A phenylalanine set on a helix between two aspartates is the most distinctive residue of this site on a bacterial LuxR family transcriptional regulator. The binder is a nanobody, and both chains are numbered sequentially, without an antibody numbering scheme. All structures and binding outcomes here come from calculation, and none has been measured.

Target sequence: MGQIFKLTNREYQVLELLSKGLKDFDIALCLQIELETVKSHNKNVFRKLNVRNRAEAVLYCINNMPFKNEE

Starting nanobody sequence: QVQLQESGGGLVQAGGSLRLSCAASGTTVSDYDPGWYRQAPGKEREFVATILPGGSIIYADSVKGRFTISRDNAKNTVYLQMNSLKPEDTAVYYCAVSSDDDDDERYWGQGTQVTVSS

Predicted complex (target, then binder):
């Protein structure tokens, strides 16, 4: 499960925002990239973290606390 | 039909404040995730703030601490309080609502102009 090191910088940014609860459209606007690019990053993030969906990705972040420096 | 109407924009000096309103009709604002967005001339539309399911709020880093999103369900209205305004905040501000995590459908207001003079 410790595969977060395999995320690209962009994938890491997407994971951080989705773990806060932002929707893909809002993530796209935050990062100034296309919505389809965000959806592609999601697929890669889920695969690299060995999770099936957004809910499991959020649970991964809760259990591993990769963003604990932000409130 | 969901309809959103922004108001409260205008011209203000740097350091000033404005409060934007977004009145919703054809839906109940509490049934959607409301948000504020903005677009400066020649730039892409950008995220400003949203209220998530459960009531948590997310702000863009550029406005955090200066802007406050809120809603009044009795008035079916979403607000954006903008304090300590900077010339960089000059843009057309849009409210929008979306229905769930798969947000391919989003309903937009027509926008209200905010101009911050130095």
């Amino acid at each position: 499960m410790g595969q977060i090191f395999k995320l690209t910088n962009r994938e890491y940014q997407v994971l951080e925002l989705l773990s806060k609860g932002l929707k893909d459209f809002d993530i796209a606007l935050c990062l100034q990239i296309e919505l389809e690019t965000v959806k592609s990053h999601n697929k890669n993030v889920f695969r690299k973290l060995n999770v099936r969906n957004r809910a499991e990705a959020v649970l991964y972040c809760i259990n591993n606390m990769p963003f604990k420096n932000e409130e | 039909q969901v309809q959103l109407q922004e108001s409260g924009g205008g011209l203000v000096q740097a350091g000033g404040s404005l409060r934007l309103s977004c009145a919703a009709s054809g839906t109940t604002v509490s049934d959607y995730d409301p948000g504020w967005y903005r677009q400066a001339p020649g730039k892409e539309r950008e995220f400003v703030a949203t209220i998530l399911p459960g009531g948590s709020i997310i702000y863009a880093d550029s406005v955090k601490g200066r802007f406050t999103i809120s809603r009044d369900n009795a008035k079916n209205t979403v607000y954006l309080q903008m304090n300590s305004l900077k010339p960089e905040d000059t843009a057309v501000y849009y409210c929008a609502v979306s229905s769930d995590d798969d947000d391919d459908e989003r309903y937009w207001g027509q926008g209200t102009q905010v101009t911050v003079s130095s």

The phenylalanine is target Phe25, flanked by Asp24 and Asp26 and preceded by a loop of Gly21, Leu22 and Lys23. In the starting model, nanobody Arg106 and Trp108 lie against Phe25, Tyr37 hydrogen bonds to target Asp26, and Phe47 covers target Leu22, Asp26, Leu29 and Cys30. Nanobody Asp33 forms a salt bridge with target Lys23.

All substitutions are in the nanobody. Each mutant is built on and compared with the parent, meaning the best design so far.

## Mutant 1

With L52Y and I58F in CDR2 and D100E in CDR3, predicted affinity is lower. Leu52 touches only target Gly21, whereas Tyr52 also reaches Leu22 and hydrogen bonds to Asp26 and the Lys23 backbone. Phe58 adds Gly21 to the contacts Ile58 makes with target Lys20 and Leu22. However, Glu100 lacks the backbone hydrogen bond of Asp100 to target Lys23, and nanobody Arg106 loses its salt bridge with Asp26. These losses may outweigh the added aromatic packing.

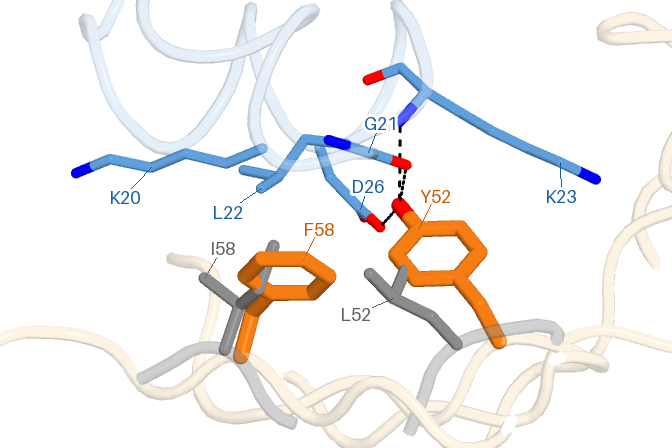
L52Y and I58F beside target Lys20, Gly21, Leu22, Lys23 and Asp26, with old side chains in gray, new ones in orange and target residues in blue. These views use one predicted model apiece and draw its polar contacts as dashes; some don't hold up in repeat predictions, and the text doesn't count them.

## Mutant 2

The pair I58D and D103F is strongly disfavored by the calculation, which finds no reliable binding mode. In the parent, Ile58 rests on target Lys20 and Leu22, and Asp103 in CDR3 hydrogen bonds to the Phe25 backbone. A charge suits a leucine surface poorly, and a phenylalanine side chain cannot accept that hydrogen bond, so either substitution could be responsible.

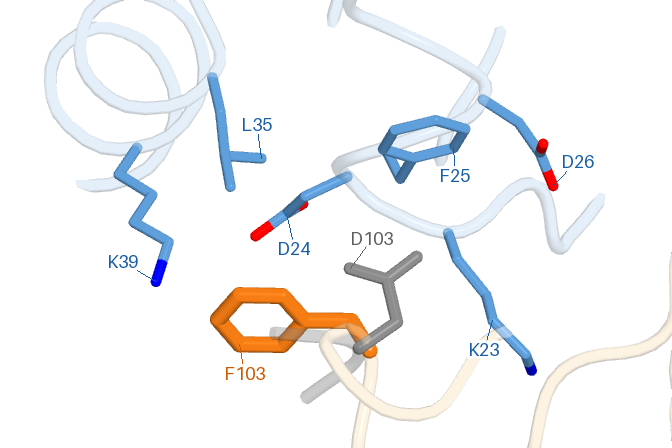
D103F with target Lys23, Asp24, Phe25, Asp26, Leu35 and Lys39.

## Mutant 3

G54S in CDR2 with S98E in CDR3 is predicted to strengthen binding, and this mutant becomes the parent. Ser98 hydrogen bonds to target Lys23, while the longer, charged Glu98 lies along that lysine and forms a salt bridge. Nanobody Tyr37 gains contact with target Phe25, and Asp104 settles against target Leu35, albeit near the like charge of Asp24. Position 54 makes no lasting contact before or after, so the salt bridge is a plausible but unproven cause.

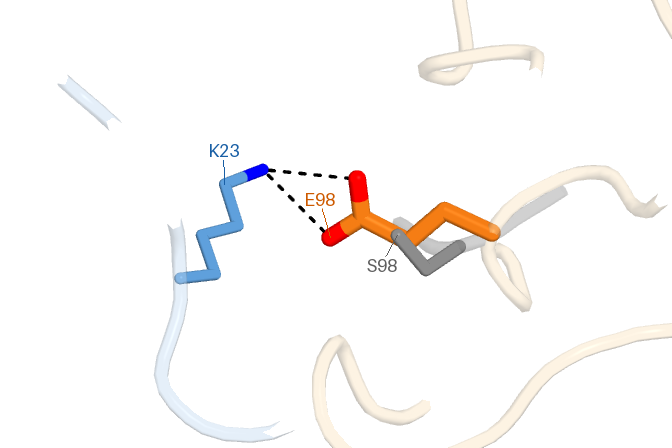
S98E beside target Lys23.

## Mutant 4

T28I in CDR1 and D101Y in CDR3 are together expected to reduce affinity sharply. The complex can no longer be modelled with confidence. Neither Thr28 nor Asp101 steadily touches the target in the parent, so the contacts do not explain the result.

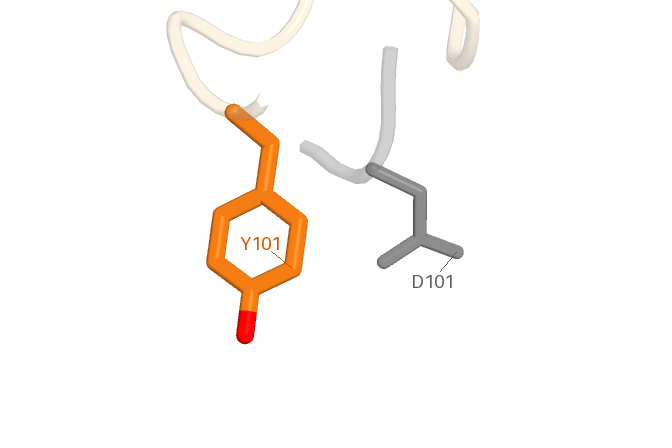
D101Y overlaid on the parent's pose, with no target residue near enough to draw.

## Mutant 5

Predicted affinity is far lower with E98D and R106E, both in CDR3, and no dependable pose emerges. Asp98 keeps the charge that pairs with target Lys23 but has a shorter reach. Arg106 both leans on target Phe25 and forms a salt bridge with Asp26. Glutamate would set one negative charge against another there, which is the more obvious liability.

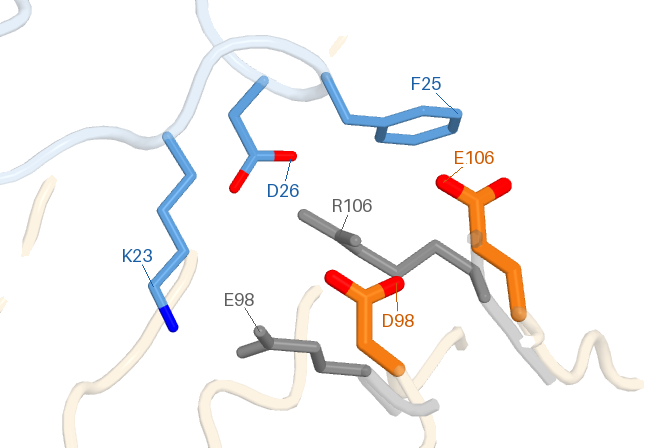
R106E and E98D overlaid on the parent's pose, with target Lys23, Phe25 and Asp26.

## Mutant 6

The CDR3 substitutions E98T and S99D are predicted to weaken binding substantially. Thr98 still touches target Lys23 but cannot form the salt bridge, and position 99 stays out of steady contact. Nanobody Tyr37 leaves target Phe25 and Phe47 leaves Leu22. New contacts, from Leu52 to target Leu22 and from Asp100 to Lys23 through a backbone hydrogen bond, apparently do not compensate in this parent.

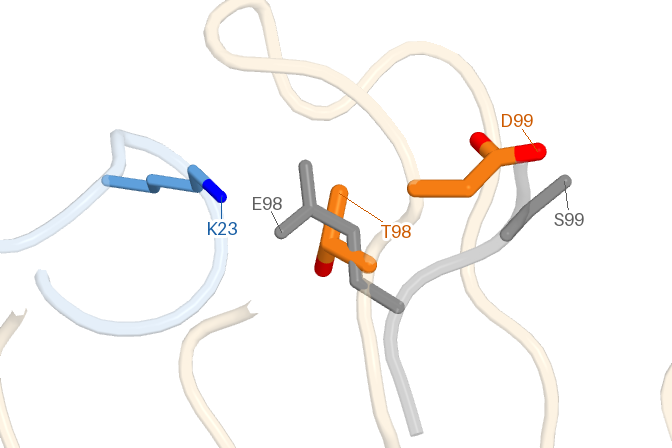
E98T and S99D with target Lys23.

## Mutant 7

Combining I58L, D104Q and R106F is heavily disfavored by the calculation and leaves the pose uncertain. In the parent, Asp104 forms a salt bridge with target Lys39, and Arg106 forms one with target Asp26. Neutral glutamine and phenylalanine can keep neither, which may matter more than the change of shape at position 58 over target Lys20 and Leu22.

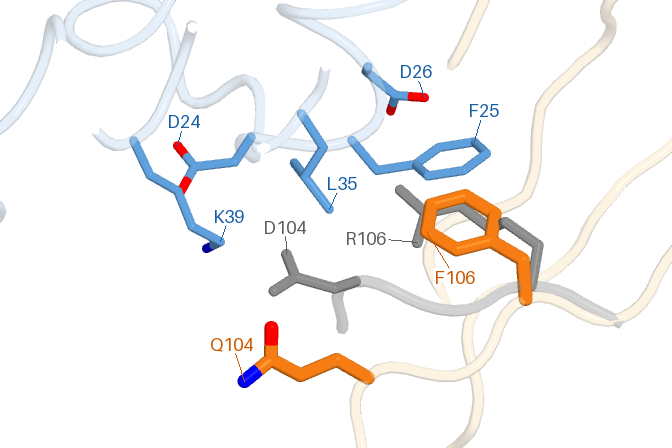
D104Q and R106F overlaid on the parent's pose, with target Asp24, Phe25, Asp26, Leu35 and Lys39.

## Mutant 8

I58V with D104L is expected to reduce affinity greatly, and the nanobody is not placed reliably. Valine offers less surface than isoleucine to target Lys20 and Leu22. Leu104 could in principle suit target Leu35 and relieve repulsion from Asp24, but it gives up the pairing with Lys39, which may be worth more.

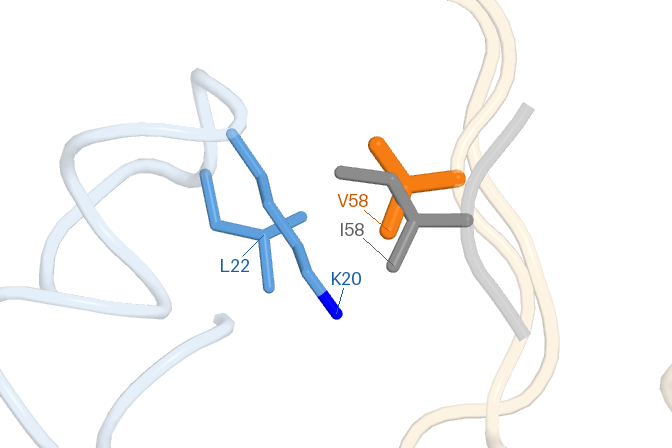
I58V beside target Lys20 and Leu22.

## Mutant 9

For I58V with E98V, predicted affinity is much lower. Val58 keeps the contacts with target Lys20 and Leu22, and Val98 touches Lys23 without a salt bridge. Nanobody Tyr37 and Asp104 lose their packing on target Phe25 and Leu35, respectively. Because I58V is compatible with a defined pose here, D104L is the likelier reason mutant 8 lacks one.

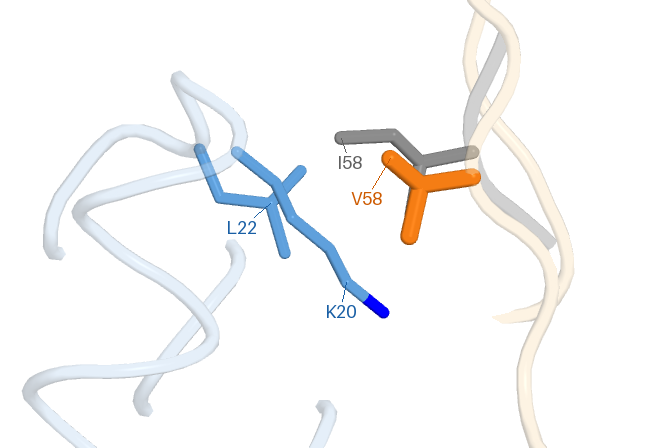
I58V with target Lys20 and Leu22.

## Mutant 10

L52I and R106E together are predicted to weaken binding severely, with no trustworthy model of the complex. Isoleucine preserves the hydrophobic character of Leu52, which touches target Gly21. The charge reversal beside target Asp26 is more drastic and is shared with mutant 5, so it is the main suspect.

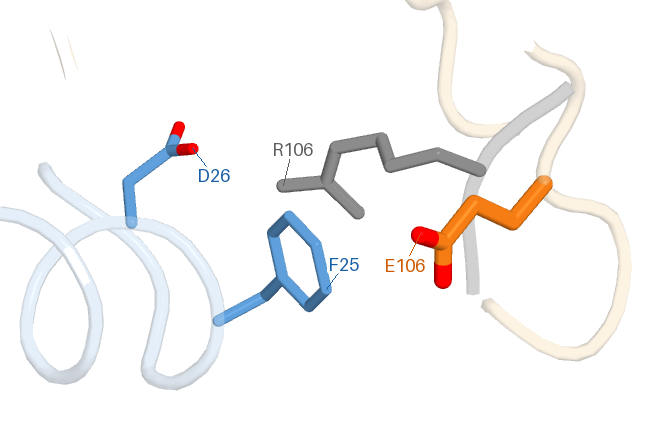
R106E overlaid on the parent's pose, with target Phe25 and Asp26.

## Mutant 11

The calculation strongly disfavors L52Y, I58T and D103W in combination and does not settle on a pose. In this parent Asp103 lies against target Lys23, where tryptophan would add bulk and remove a complementary charge. Threonine brings a hydroxyl to the nonpolar contact with target Leu22. Tyr52 is accommodated near Gly21 in mutant 1, which casts more suspicion on the other substitutions.

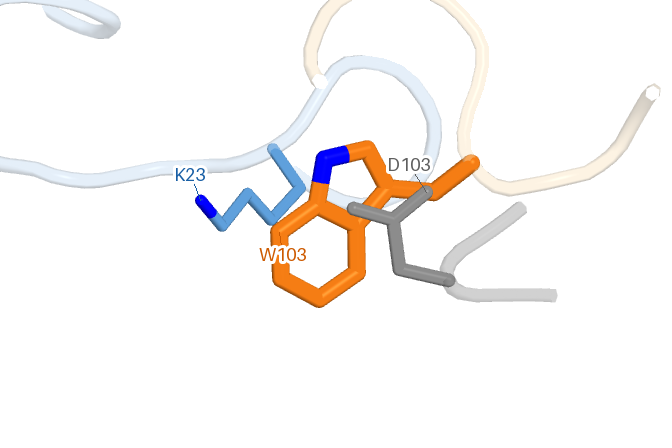
D103W beside target Lys23.

## Mutant 12

T28I, I58V and E98V are expected to reduce affinity markedly. Position 28 makes no steady contact with either side chain. Val58 holds target Leu22 but loses Lys20, and Val98 only grazes Lys23. Nanobody Asp104 also lets go of target Leu35 and Lys39, suggesting that the loosening spreads along CDR3.

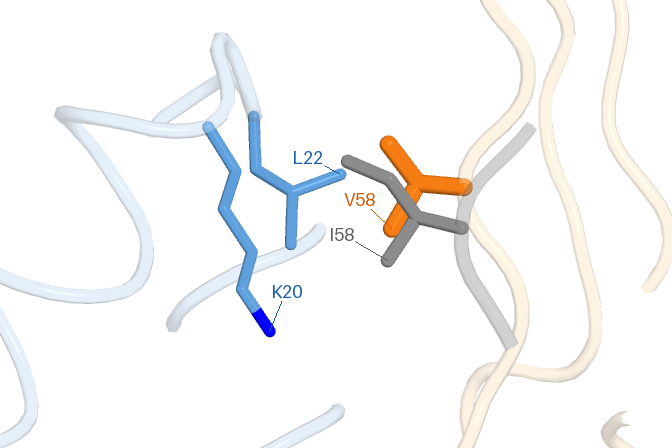
I58V shown against target Lys20 and Leu22.

## Mutant 13

Predicted affinity is far lower for L52Y, I58T and E98P, and the binding mode is unresolved. The first two recur from mutant 11, altering the contacts with target Lys20, Gly21 and Leu22. Proline removes the salt bridge to target Lys23 and may also distort the base of CDR3. These effects cannot be separated.

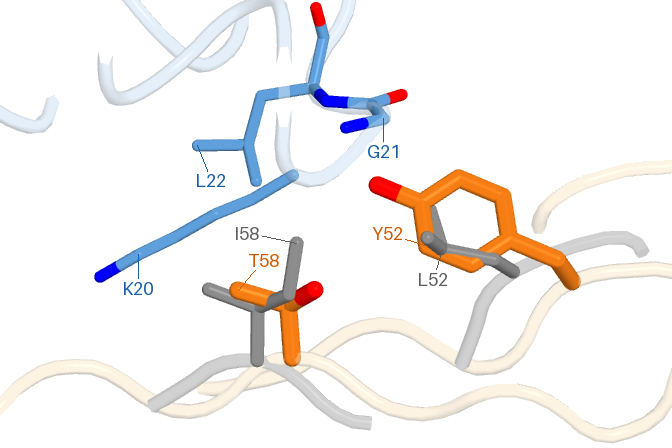
L52Y and I58T with target Lys20, Gly21 and Leu22.

## Mutant 14

L52K with E98T is predicted to weaken binding considerably. Lys52 retains the contact with target Gly21 and adds a hydrogen bond to its backbone, but brings positive charge to a stretch bearing Lys20 and Lys23. Thr98 only brushes Lys23, and nanobody Tyr37 loses target Phe25. The new hydrogen bond, and added packing of nanobody Asp33 on Lys23, seem insufficient to offset these changes.

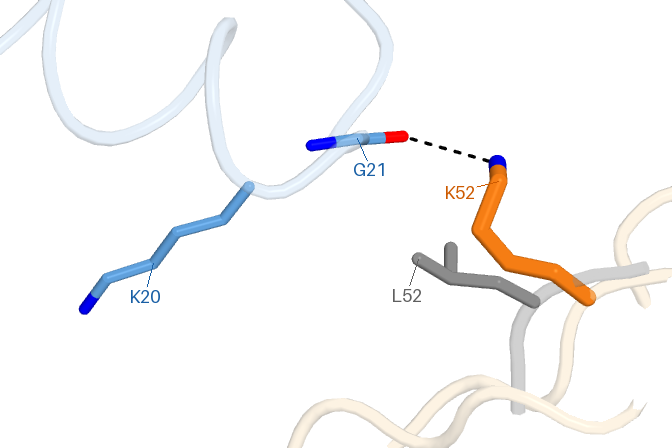
L52K beside target Lys20 and Gly21.

## Mutant 15

Y32R in CDR1, with S99D and D100E in CDR3, is favored by the calculation, and this mutant becomes the parent. None of these positions steadily touches the target before or after, and nanobody Tyr37 loses contact with target Phe25. The contacts therefore do not account for the gain, although an effect on loop conformation is possible.

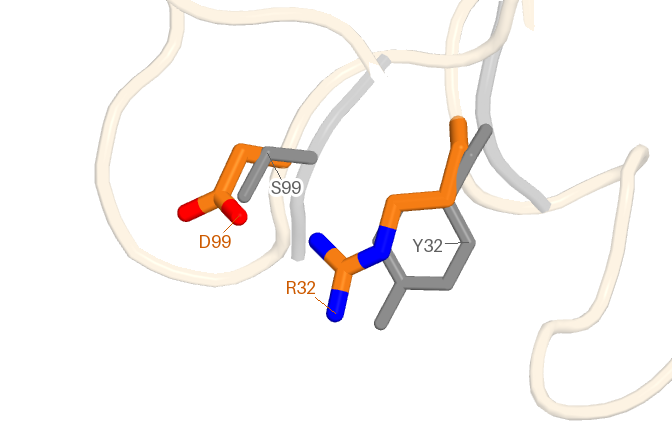
Y32R and S99D, with no target residue near enough to draw.

## Mutant 16

P34T in CDR1 with E98T is expected to enhance affinity, and both are carried forward in the new parent. Thr98 gives up the salt bridge with target Lys23, and neither threonine makes steady contact. Nanobody Asp104 gains a hydrogen bond to the target Phe25 backbone, while Asp33 approaches the like charge of Asp26 and Ile58 leaves Gly21.

E98T also appears in the disfavored mutants 6 and 14, so its effect seems to depend on its surroundings. Replacing Pro34, or the substitutions inherited from mutant 15, may let the loops sit in a way that makes this salt bridge dispensable.

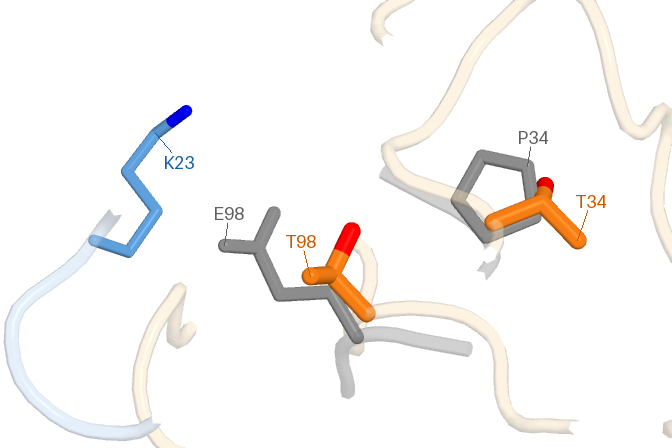
E98T and P34T with target Lys23.

## Mutant 17

With D103T, D104E and R106A, predicted affinity is much lower and no credible pose remains. Threonine removes a negative charge beside target Lys23. Glu104 keeps its charge but may be too long to reproduce the fit of Asp104 with the target Phe25 backbone, Leu35 and Lys39. Alanine can neither cover Phe25 nor pair with Asp26 as Arg106 does.

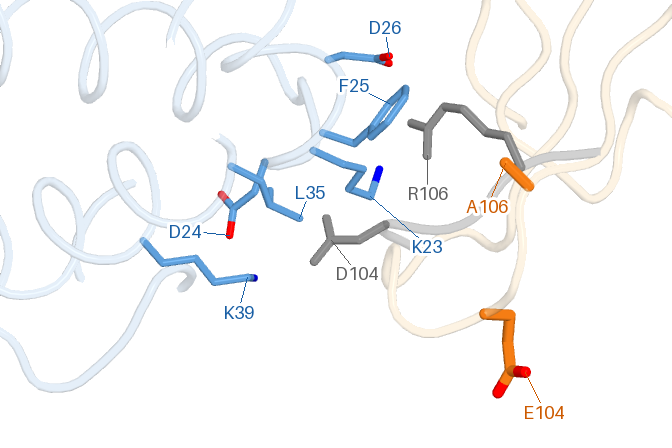
D104E and R106A overlaid on the parent's pose, with target Lys23, Asp24, Phe25, Asp26, Leu35 and Lys39.

## Mutant 18

I58S, D104I and R106S are together predicted to weaken binding greatly, and the modelled placement is unreliable. Ser58 offers little nonpolar surface to target Leu22, while Ile104 and Ser106 cannot form the salt bridges to target Lys39 and Asp26. Separate parts of the interface are probably compromised at once.

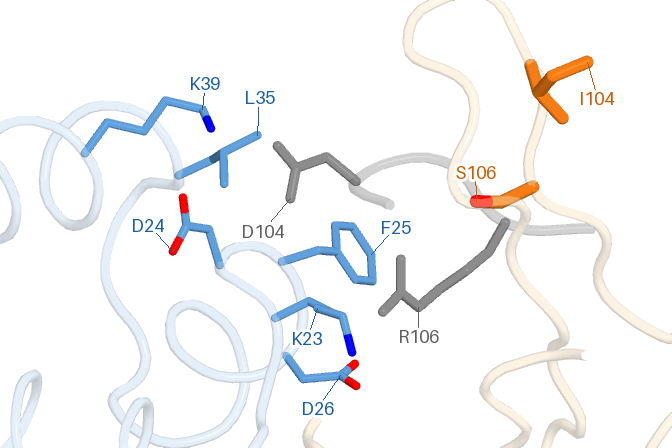
R106S and D104I overlaid on the parent's pose, with target Lys23, Asp24, Phe25, Asp26, Leu35 and Lys39.

## Mutant 19

I58V with R106E is strongly disfavored by the calculation, which yields no convincing complex. Valine trims the side chain resting on target Lys20 and Leu22, a change that leaves a pose intact in mutants 9 and 12. Glutamate facing target Asp26 is again the more probable cause.

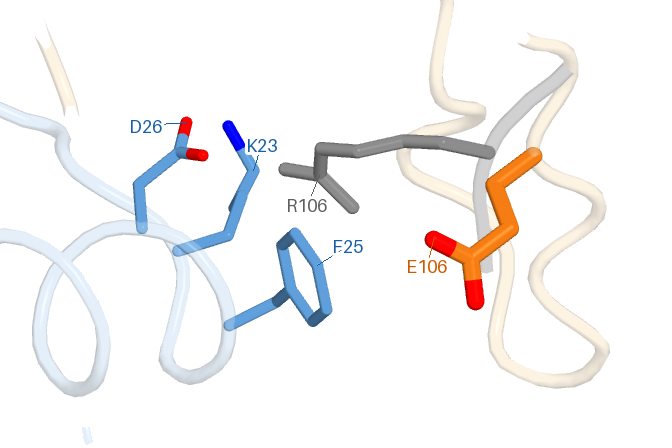
R106E overlaid on the parent's pose, with target Lys23, Phe25 and Asp26.

## Final design

Mutant 16 is the best design overall. It differs from the start by Y32R, P34T, G54S, S98T, S99D and D100E, its predicted affinity is far higher, and its interface is modelled with confidence. None of the substituted residues steadily touches the target, so their benefit is probably indirect.

Final nanobody sequence: QVQLQESGGGLVQAGGSLRLSCAASGTTVSDRDTGWYRQAPGKEREFVATILPSGSIIYADSVKGRFTISRDNAKNTVYLQMNSLKPEDTAVYYCAVTDEDDDDERYWGQGTQVTVSS

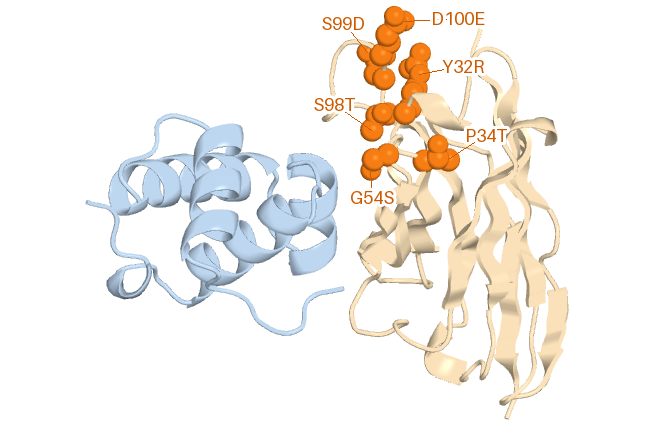
The whole final complex, with the target in pale blue, the nanobody in pale orange and side chains that differ from the start as orange spheres.

## What the target asks of a binder

The predictions favor charges that complement the target around Phe25. Nanobody Arg106 supplies a long, positive side chain that covers the ring and pairs with Asp26. Asp104 supplies a short, negative one that reaches target Lys39, Leu35 and the Phe25 backbone, despite nearby Asp24. Every mutant altering either position loses a reliable pose, although each carries other substitutions too. Target Lys23 is met by nanobody Asp33 and Asp103, while the value of an acid at position 98 appears to depend on context.

The favored designs also keep hydrophobic cover, with Ile58 on target Lys20 and Leu22, and Leu52 on Gly21. The aromatic framework residues, which are never varied, complete the surface: Phe47 lies over target Leu22, Asp26, Leu29 and Cys30, Tyr37 meets Asp26 and Leu29, and Trp108 rests on Phe25.

The calculations argue against an acid at position 106, loss of charge at 104 or 106, bulky aromatics at 103, and smaller or polar residues at 58. They favor preserving these contacts and varying the neighboring loop positions, where changes can go either way and need to be judged in combination.